# Shaping a minibinder against a Methanobrevibacter adhesin-like protein

The target is an adhesin-like protein from Methanobrevibacter, possibly a single domain of it.

Target sequence: MQPGEYIITAEYNDCRVSNNIKVLPVLTAENLTKKYGAKDQFVATLLDGQGKAYANQTVTFNVNGMFYNKVTDSSGQAKLNINLMPGEYIITSSYNETNVANKITVES

Starting design: SSEDEVDIELTVGDKTIEATITFGDIIEFTYKGGDTTVTISREFALANPGFQPNFEGLEPEQNRALNEAVREKVREEAAA

All structures and binding outcomes here come from computer prediction, not from measurement.

The starting design is an 80-residue minibinder. Its fourth strand runs alongside a target strand, with binder T39 and target F67 hydrogen bonded backbone to backbone. Binder V38 and I40 rest on target Y68 and M66, and F44, in the binder's first helix, covers target N64 and G65. A long binder loop, from Q52 to P60, follows the target's L80–M85 stretch and reaches out to its Y36.

Each variant is made from the working design, the best so far, and compared with it.

## Variant 1: I40→T

Binder I40 sits in the fourth strand, against target M66. With threonine here, the binder is predicted to bind much more strongly than the starting design.

T40 stays on M66 and adds a hydrogen bond to the backbone of target G65, while binder F44 and F51 also come into contact with M66. Threonine keeps the branched shape that suits a strand, and its hydroxyl probably anchors it as the smaller side chain lets the aromatic rings close in. I40→T enters the working design.

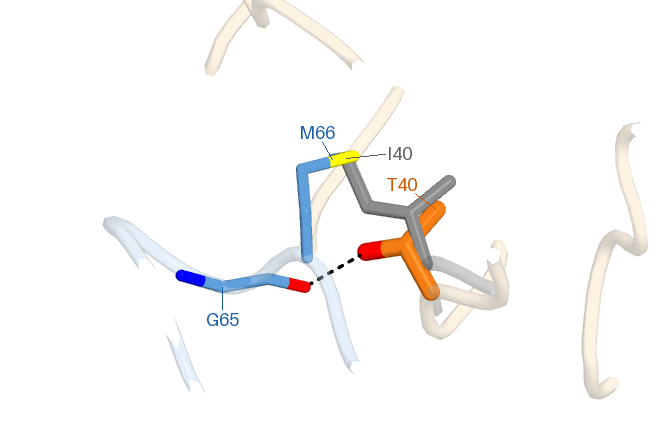
I40→T beside target G65 and M66, with the old side chain in gray, the new one in orange and target residues in blue. Throughout, dashed lines are the polar contacts of just the one model drawn; a bond that most other predictions lack is treated as absent in the text.

## Variant 2: N54→Y

Binder N54, in the long loop, touches target Y68, I82 and L84. Its backbone hydrogen bonds to Y68, and its side chain to the backbone of target N81 and N83. For the N54→Y variant, predicted binding deteriorates sharply.

Tyrosine keeps the bonds to Y68 and N81 but loses the one to N83. Binder F55 and N63 also let go of N83, and Q52 comes off L84. The ring seems too bulky for a spot where a compact amide fits the target's backbone. N54 stays.

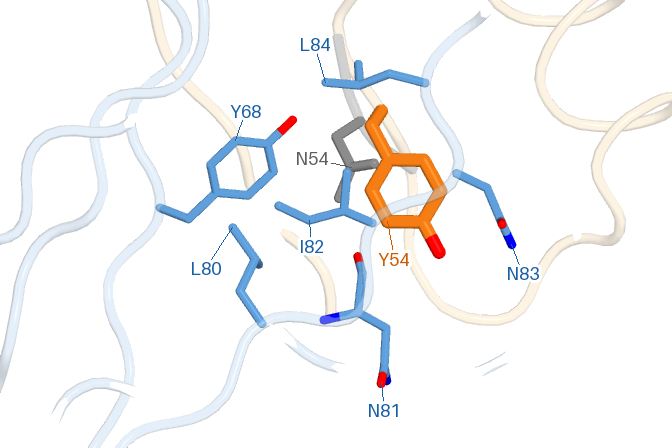
N54→Y among target Y68 and L80 through L84.

## Variant 3: Q52→Y

Binder Q52 lies against target L84 and M85, hydrogen bonding to the M85 backbone and to target Y89. Against the target, the Q52→Y variant is predicted to perform far worse than the working design.

The model cannot place this binder reliably, so there are no new contacts to read. A rigid ring probably cannot reproduce the bonds made by glutamine's flexible amide. Q52 is kept.

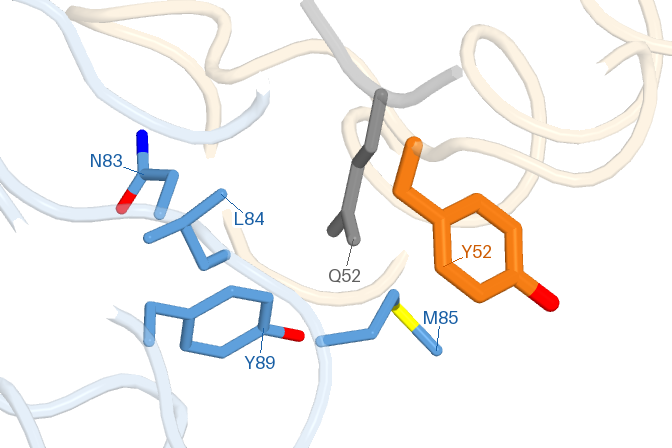
Q52→Y near target L84, M85 and Y89.

## Variant 4: V38→L/Q52→F/F55→D

Binder V38 rests on target M66 and Y68, Q52 bonds to target M85 and Y89, and F55 holds target N83 through its backbone. This binder is expected to bind far more weakly than the working design.

No dependable pose emerges, and the variant is dropped. Another aromatic ring at position 52 fits the previous result, but the three effects cannot be separated.

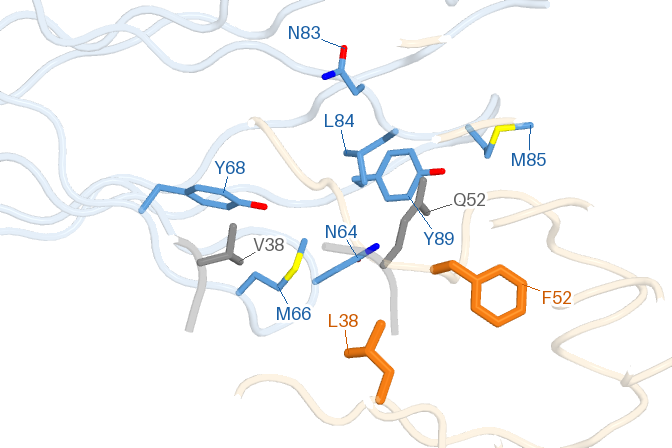
V38→L and Q52→F with target M66, Y68, L84, M85 and Y89.

## Variant 5: E59→Q

Binder E59, late in the long loop, forms a salt bridge with target K39. For the E59→Q variant, predicted binding is about unchanged.

The neutral glutamine finds no lasting partner on the target. The salt bridge apparently adds little, as is common when charges pair in contact with water. The working design keeps E59.

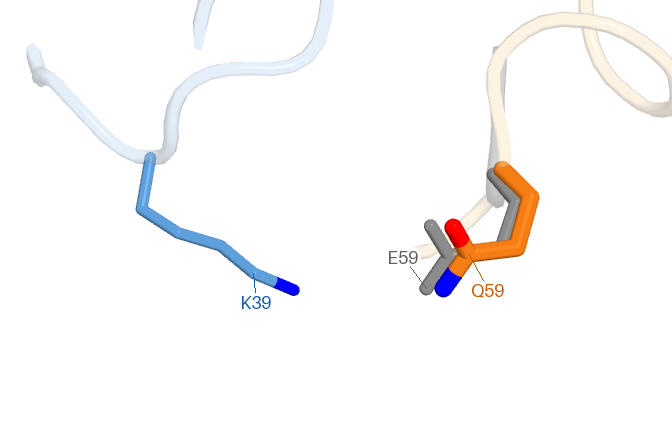
E59→Q and target K39.

## Variant 6: T36→E

Binder T36, in the loop before the fourth strand, hydrogen bonds to target K70. The T36→E variant is predicted to perform on par with the working design.

Despite the nearby lysine, glutamate makes no stable target contact, and binder E56 loses a hydrogen bond to target N81. Those bonds appear to be minor contributors. T36 remains.

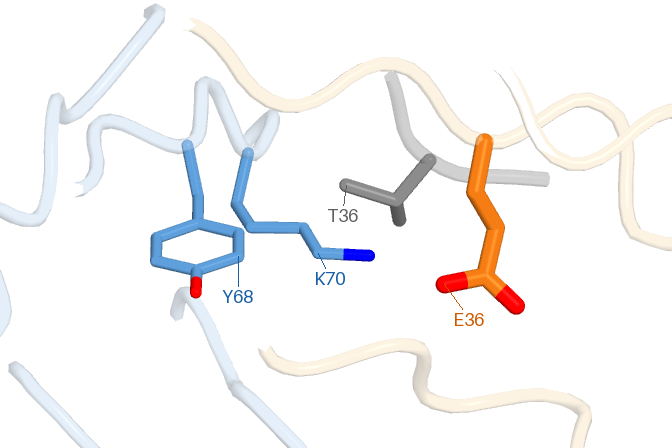
T36→E near target Y68 and K70.

## Variant 7: E56→H

Binder E56, in the middle of the long loop, forms a salt bridge with target K70, touches target L80 and N81, and hydrogen bonds to both the backbone and side chain of N81. With histidine, the binder is predicted to bind much more weakly than the working design.

H56 only leans on N81, and the bridge from binder E59 to target K39 disappears too. Histidine is shorter and has no negative charge, so it probably cannot link K70 and N81 as glutamate does. E56 is retained.

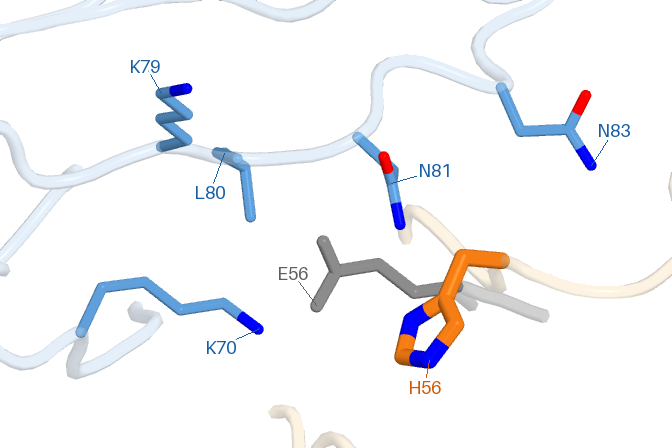
E56→H with target K70, L80 and N81.

## Variant 8: P53→V

Binder P53 sits between Q52 and N54 and contacts target M66. For the P53→V variant, predicted binding improves.

Valine only grazes target M66 and Y68, so its own contacts do not explain the gain. Farther away, binder R64 picks up a hydrogen bond to target Y36. Removing proline's backbone restraint may let the loop settle more comfortably. P53→V is carried forward.

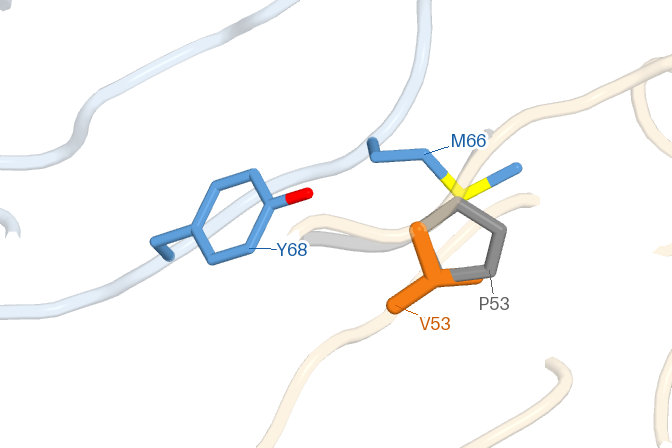
P53→V beside target M66 and Y68.

## Variant 9: A19→V/E59→T/N63→Q

Binder A19, in the second strand, has no regular target contact. E59 pairs with target K39, and N63, in the second helix, touches target N83 and hydrogen bonds to its backbone. This variant is expected to perform about as well as the working design.

V19 and T59 make no lasting contact, and Q63 touches N83 without the hydrogen bond. Binder P60 gains a backbone bond to target Y36. The lost bonds seem dispensable, though gains and losses could be cancelling. None of these substitutions is kept.

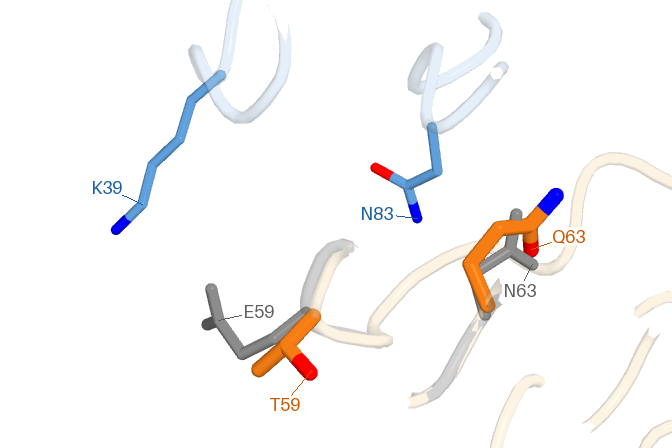
E59→T and N63→Q with target K39 and N83.

## Variant 10: P60→V

Binder P60, at the end of the long loop, sits against target Y36. With valine here, the binder is predicted to bind far more weakly than the working design.

Its position on the target becomes uncertain. Proline rings stack well on aromatic side chains and also stiffen the backbone, and valine may give up both advantages. P60 stays.

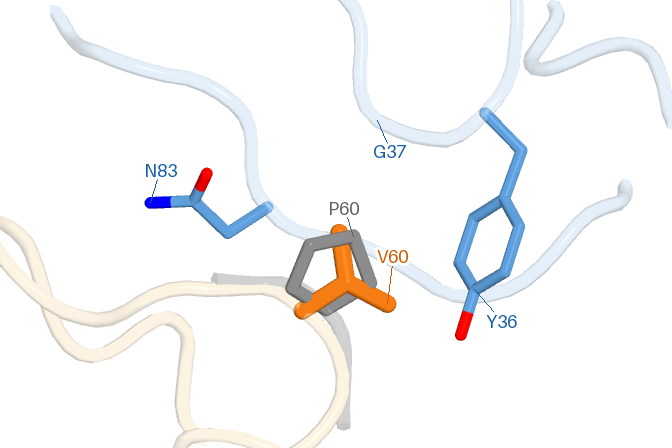
P60→V near target Y36, G37 and N83.

## Variant 11: G34→S/L46→E/N63→P

Binder G34, in a loop, and L46, in the first helix, make no consistent target contact. N63 touches target N83 and bonds to its backbone. For this variant, predicted binding improves.

S34 and E46 stay off the target, and P63 just brushes target Y36 and N83. Binder P60 gains a backbone bond to Y36, but binder T36 no longer lies against target K70, E59 loses its salt bridge, and R64 loses its bond to Y36.

These contacts do not readily explain the gain. Proline may steady the start of the second helix, or glutamate may suit the surface better than leucine, but no substitution can be credited alone. All three join the working design.

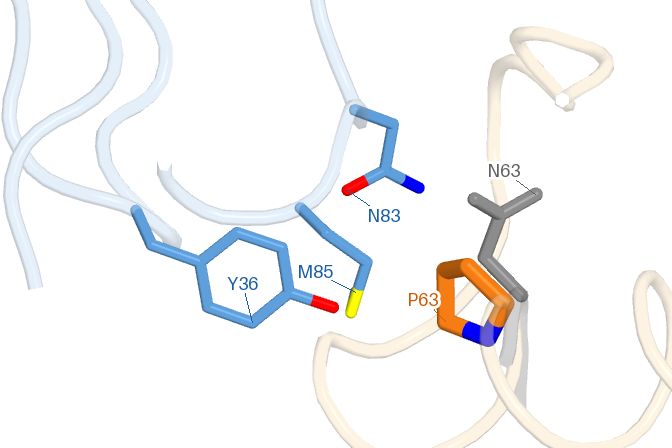
N63→P with target Y36, N83 and M85.

## Variant 12: I8→V/G13→D/A69→V

Binder I8 is in the first strand, G13 in a loop and A69 in the second helix, all without regular target contacts. The variant is predicted to perform on par with the working design.

The new residues do not engage the target either, which probably explains the lack of effect. The working design is unchanged.

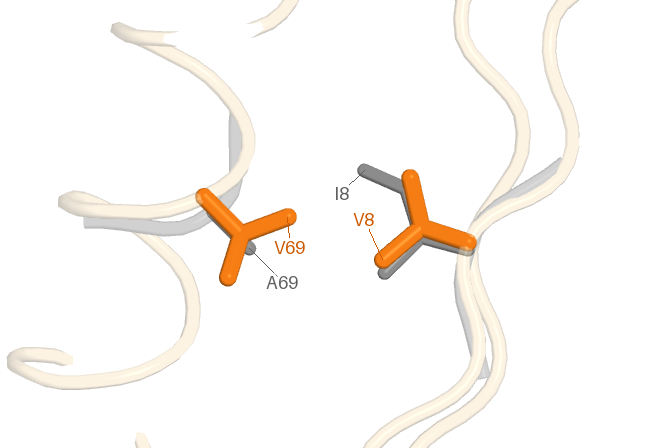
I8→V and A69→V, with no target residue close enough to be drawn.

## Variant 13: E59→T

In the current working design, binder E59 no longer has a stable target partner. With threonine, the binder is expected to bind about as strongly as before.

T59 makes only glancing contact with target N83. As in the other variants at this position, the charge appears to matter little. The substitution is not adopted.

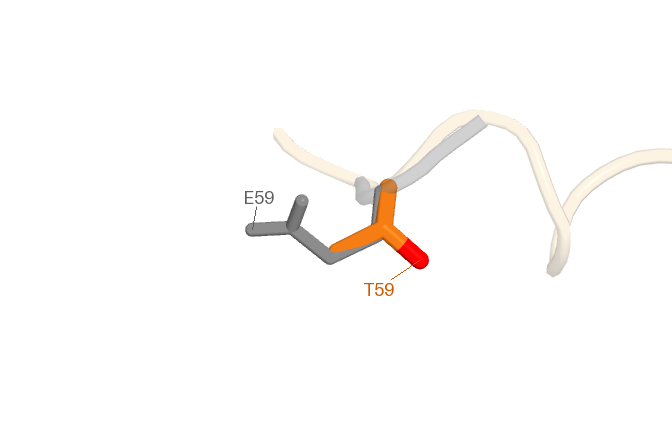
E59→T, with no target residue close enough to be drawn.

## Variant 14: V38→P

Binder V38 rests on target M66 and Y68, next to the backbone pairing made by T39. For the V38→P variant, predicted binding falls steeply.

The model finds no convincing placement. Proline lacks a backbone NH and fits poorly in strands, so it probably distorts the edge that meets the target. V38 is kept.

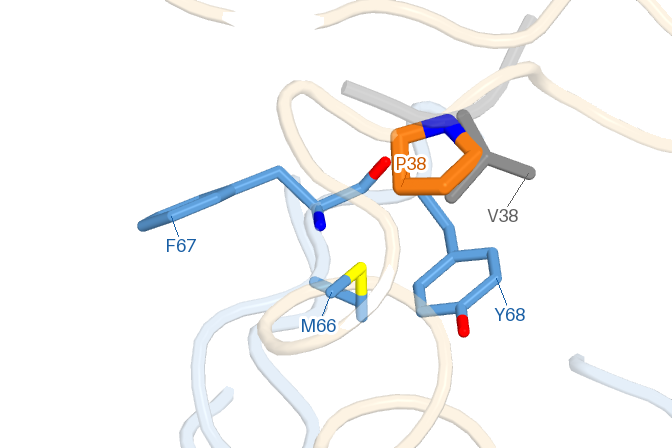
V38→P, laid onto the earlier design's pose, beside target M66, F67 and Y68.

## Variant 15: T40→V/E56→Y/R64→A

Binder T40 bonds to target G65 and touches M66, E56 links target K70 and N81, and R64, in the second helix, lies on target M85. This variant is predicted to perform far worse than the working design.

It has no reliable pose and is set aside. Valine removes the hydroxyl at 40, tyrosine the charge at 56, and alanine the reach at 64. Any of these could contribute.

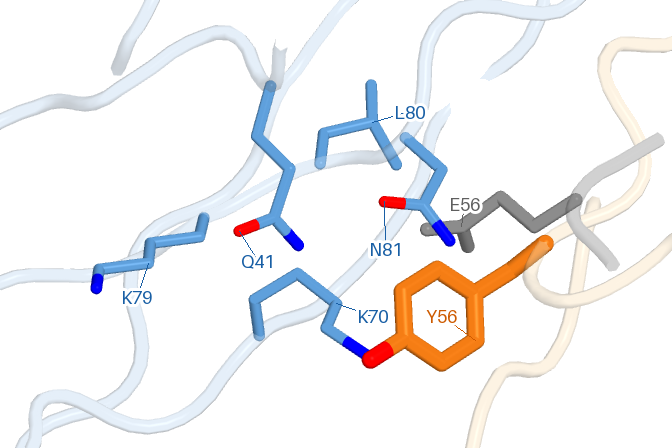
E56→Y near target K70, L80 and N81.

## Variant 16: T37→D/F44→L/L58→F

Binder T37, just before the fourth strand, skims target F67. F44 covers target N64, G65 and M66, and the backbone of L58 bonds to target N83. This binder is expected to bind much more weakly than the working design.

Again the model cannot settle on a complex, and nothing is carried forward. Losing the broad ring of F44 is a plausible cause, but the other substitutions could equally disturb their loops.

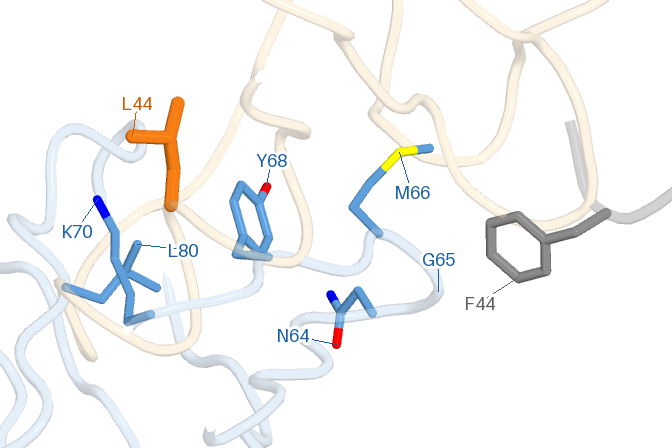
F44→L, laid onto the earlier design's pose, near target N64, G65 and M66.

## Variant 17: R64→I

Binder R64 lies against target M85. For the R64→I variant, predicted binding deteriorates.

Isoleucine still touches M85, and binder V53 gains contact with target M66, so the contacts do not account for the decline. Arginine's long side chain may simply suit this helix better than a branched hydrophobic one. R64 stays.

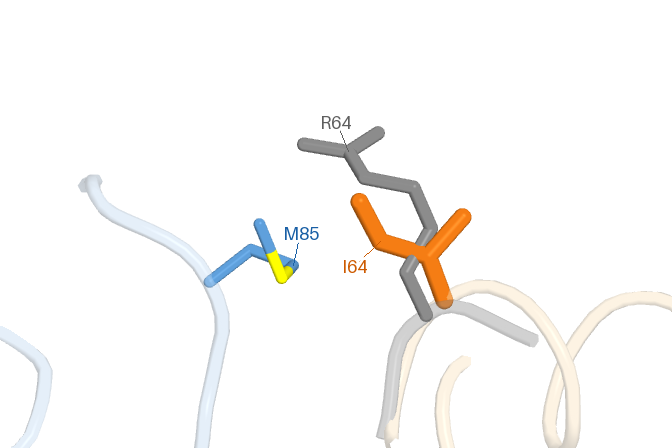
R64→I beside target M85.

## The best design

The best design comes from variant 11 and carries G34→S/I40→T/L46→E/P53→V/N63→P. It is predicted to bind far better than the starting design, and its interface is modelled with confidence.

Final design: SSEDEVDIELTVGDKTIEATITFGDIIEFTYKGSDTTVTTSREFAEANPGFQVNFEGLEPEQPRALNEAVREKVREEAAA

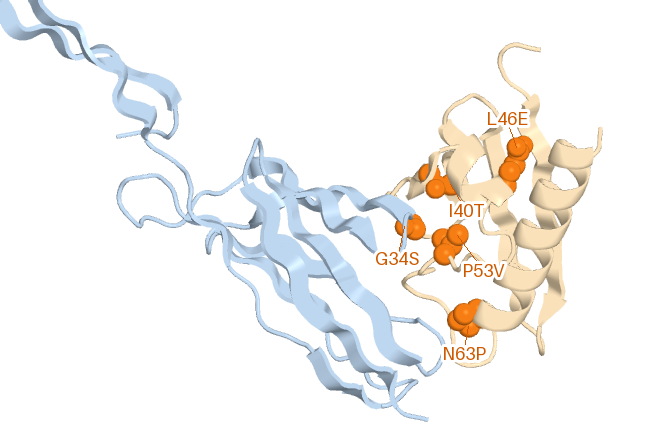
The final complex, with the target in pale blue, the binder in pale orange and side chains that differ from the start as orange spheres.

## What this target wants

The predictions favor an intact binder strand paired with target F67. Valine at binder position 38 covers target M66 and Y68, and threonine at 40 adds a bond to the target's G65 backbone. Binder F44 and F51 complete the packing around M66, though neither was changed on its own.

In the long loop, they favor well-fitted polar side chains: Q52 for target M85 and Y89, N54 for the target backbone from N81 to L84, and E56 for target K70 and N81. The backbone of binder F55 and L58 holds target N83. Valine is preferred to proline at binder position 53, proline to valine at 60 against target Y36, and arginine to isoleucine at 64 against target M85.

Binder positions 36 and 59 tolerate the substitutions tried, and the hydrogen bond from position 63 appears optional. The changes to avoid, by these predictions, are aromatic rings at 52, 54 or 56, proline at 38, and loss of the proline at 60.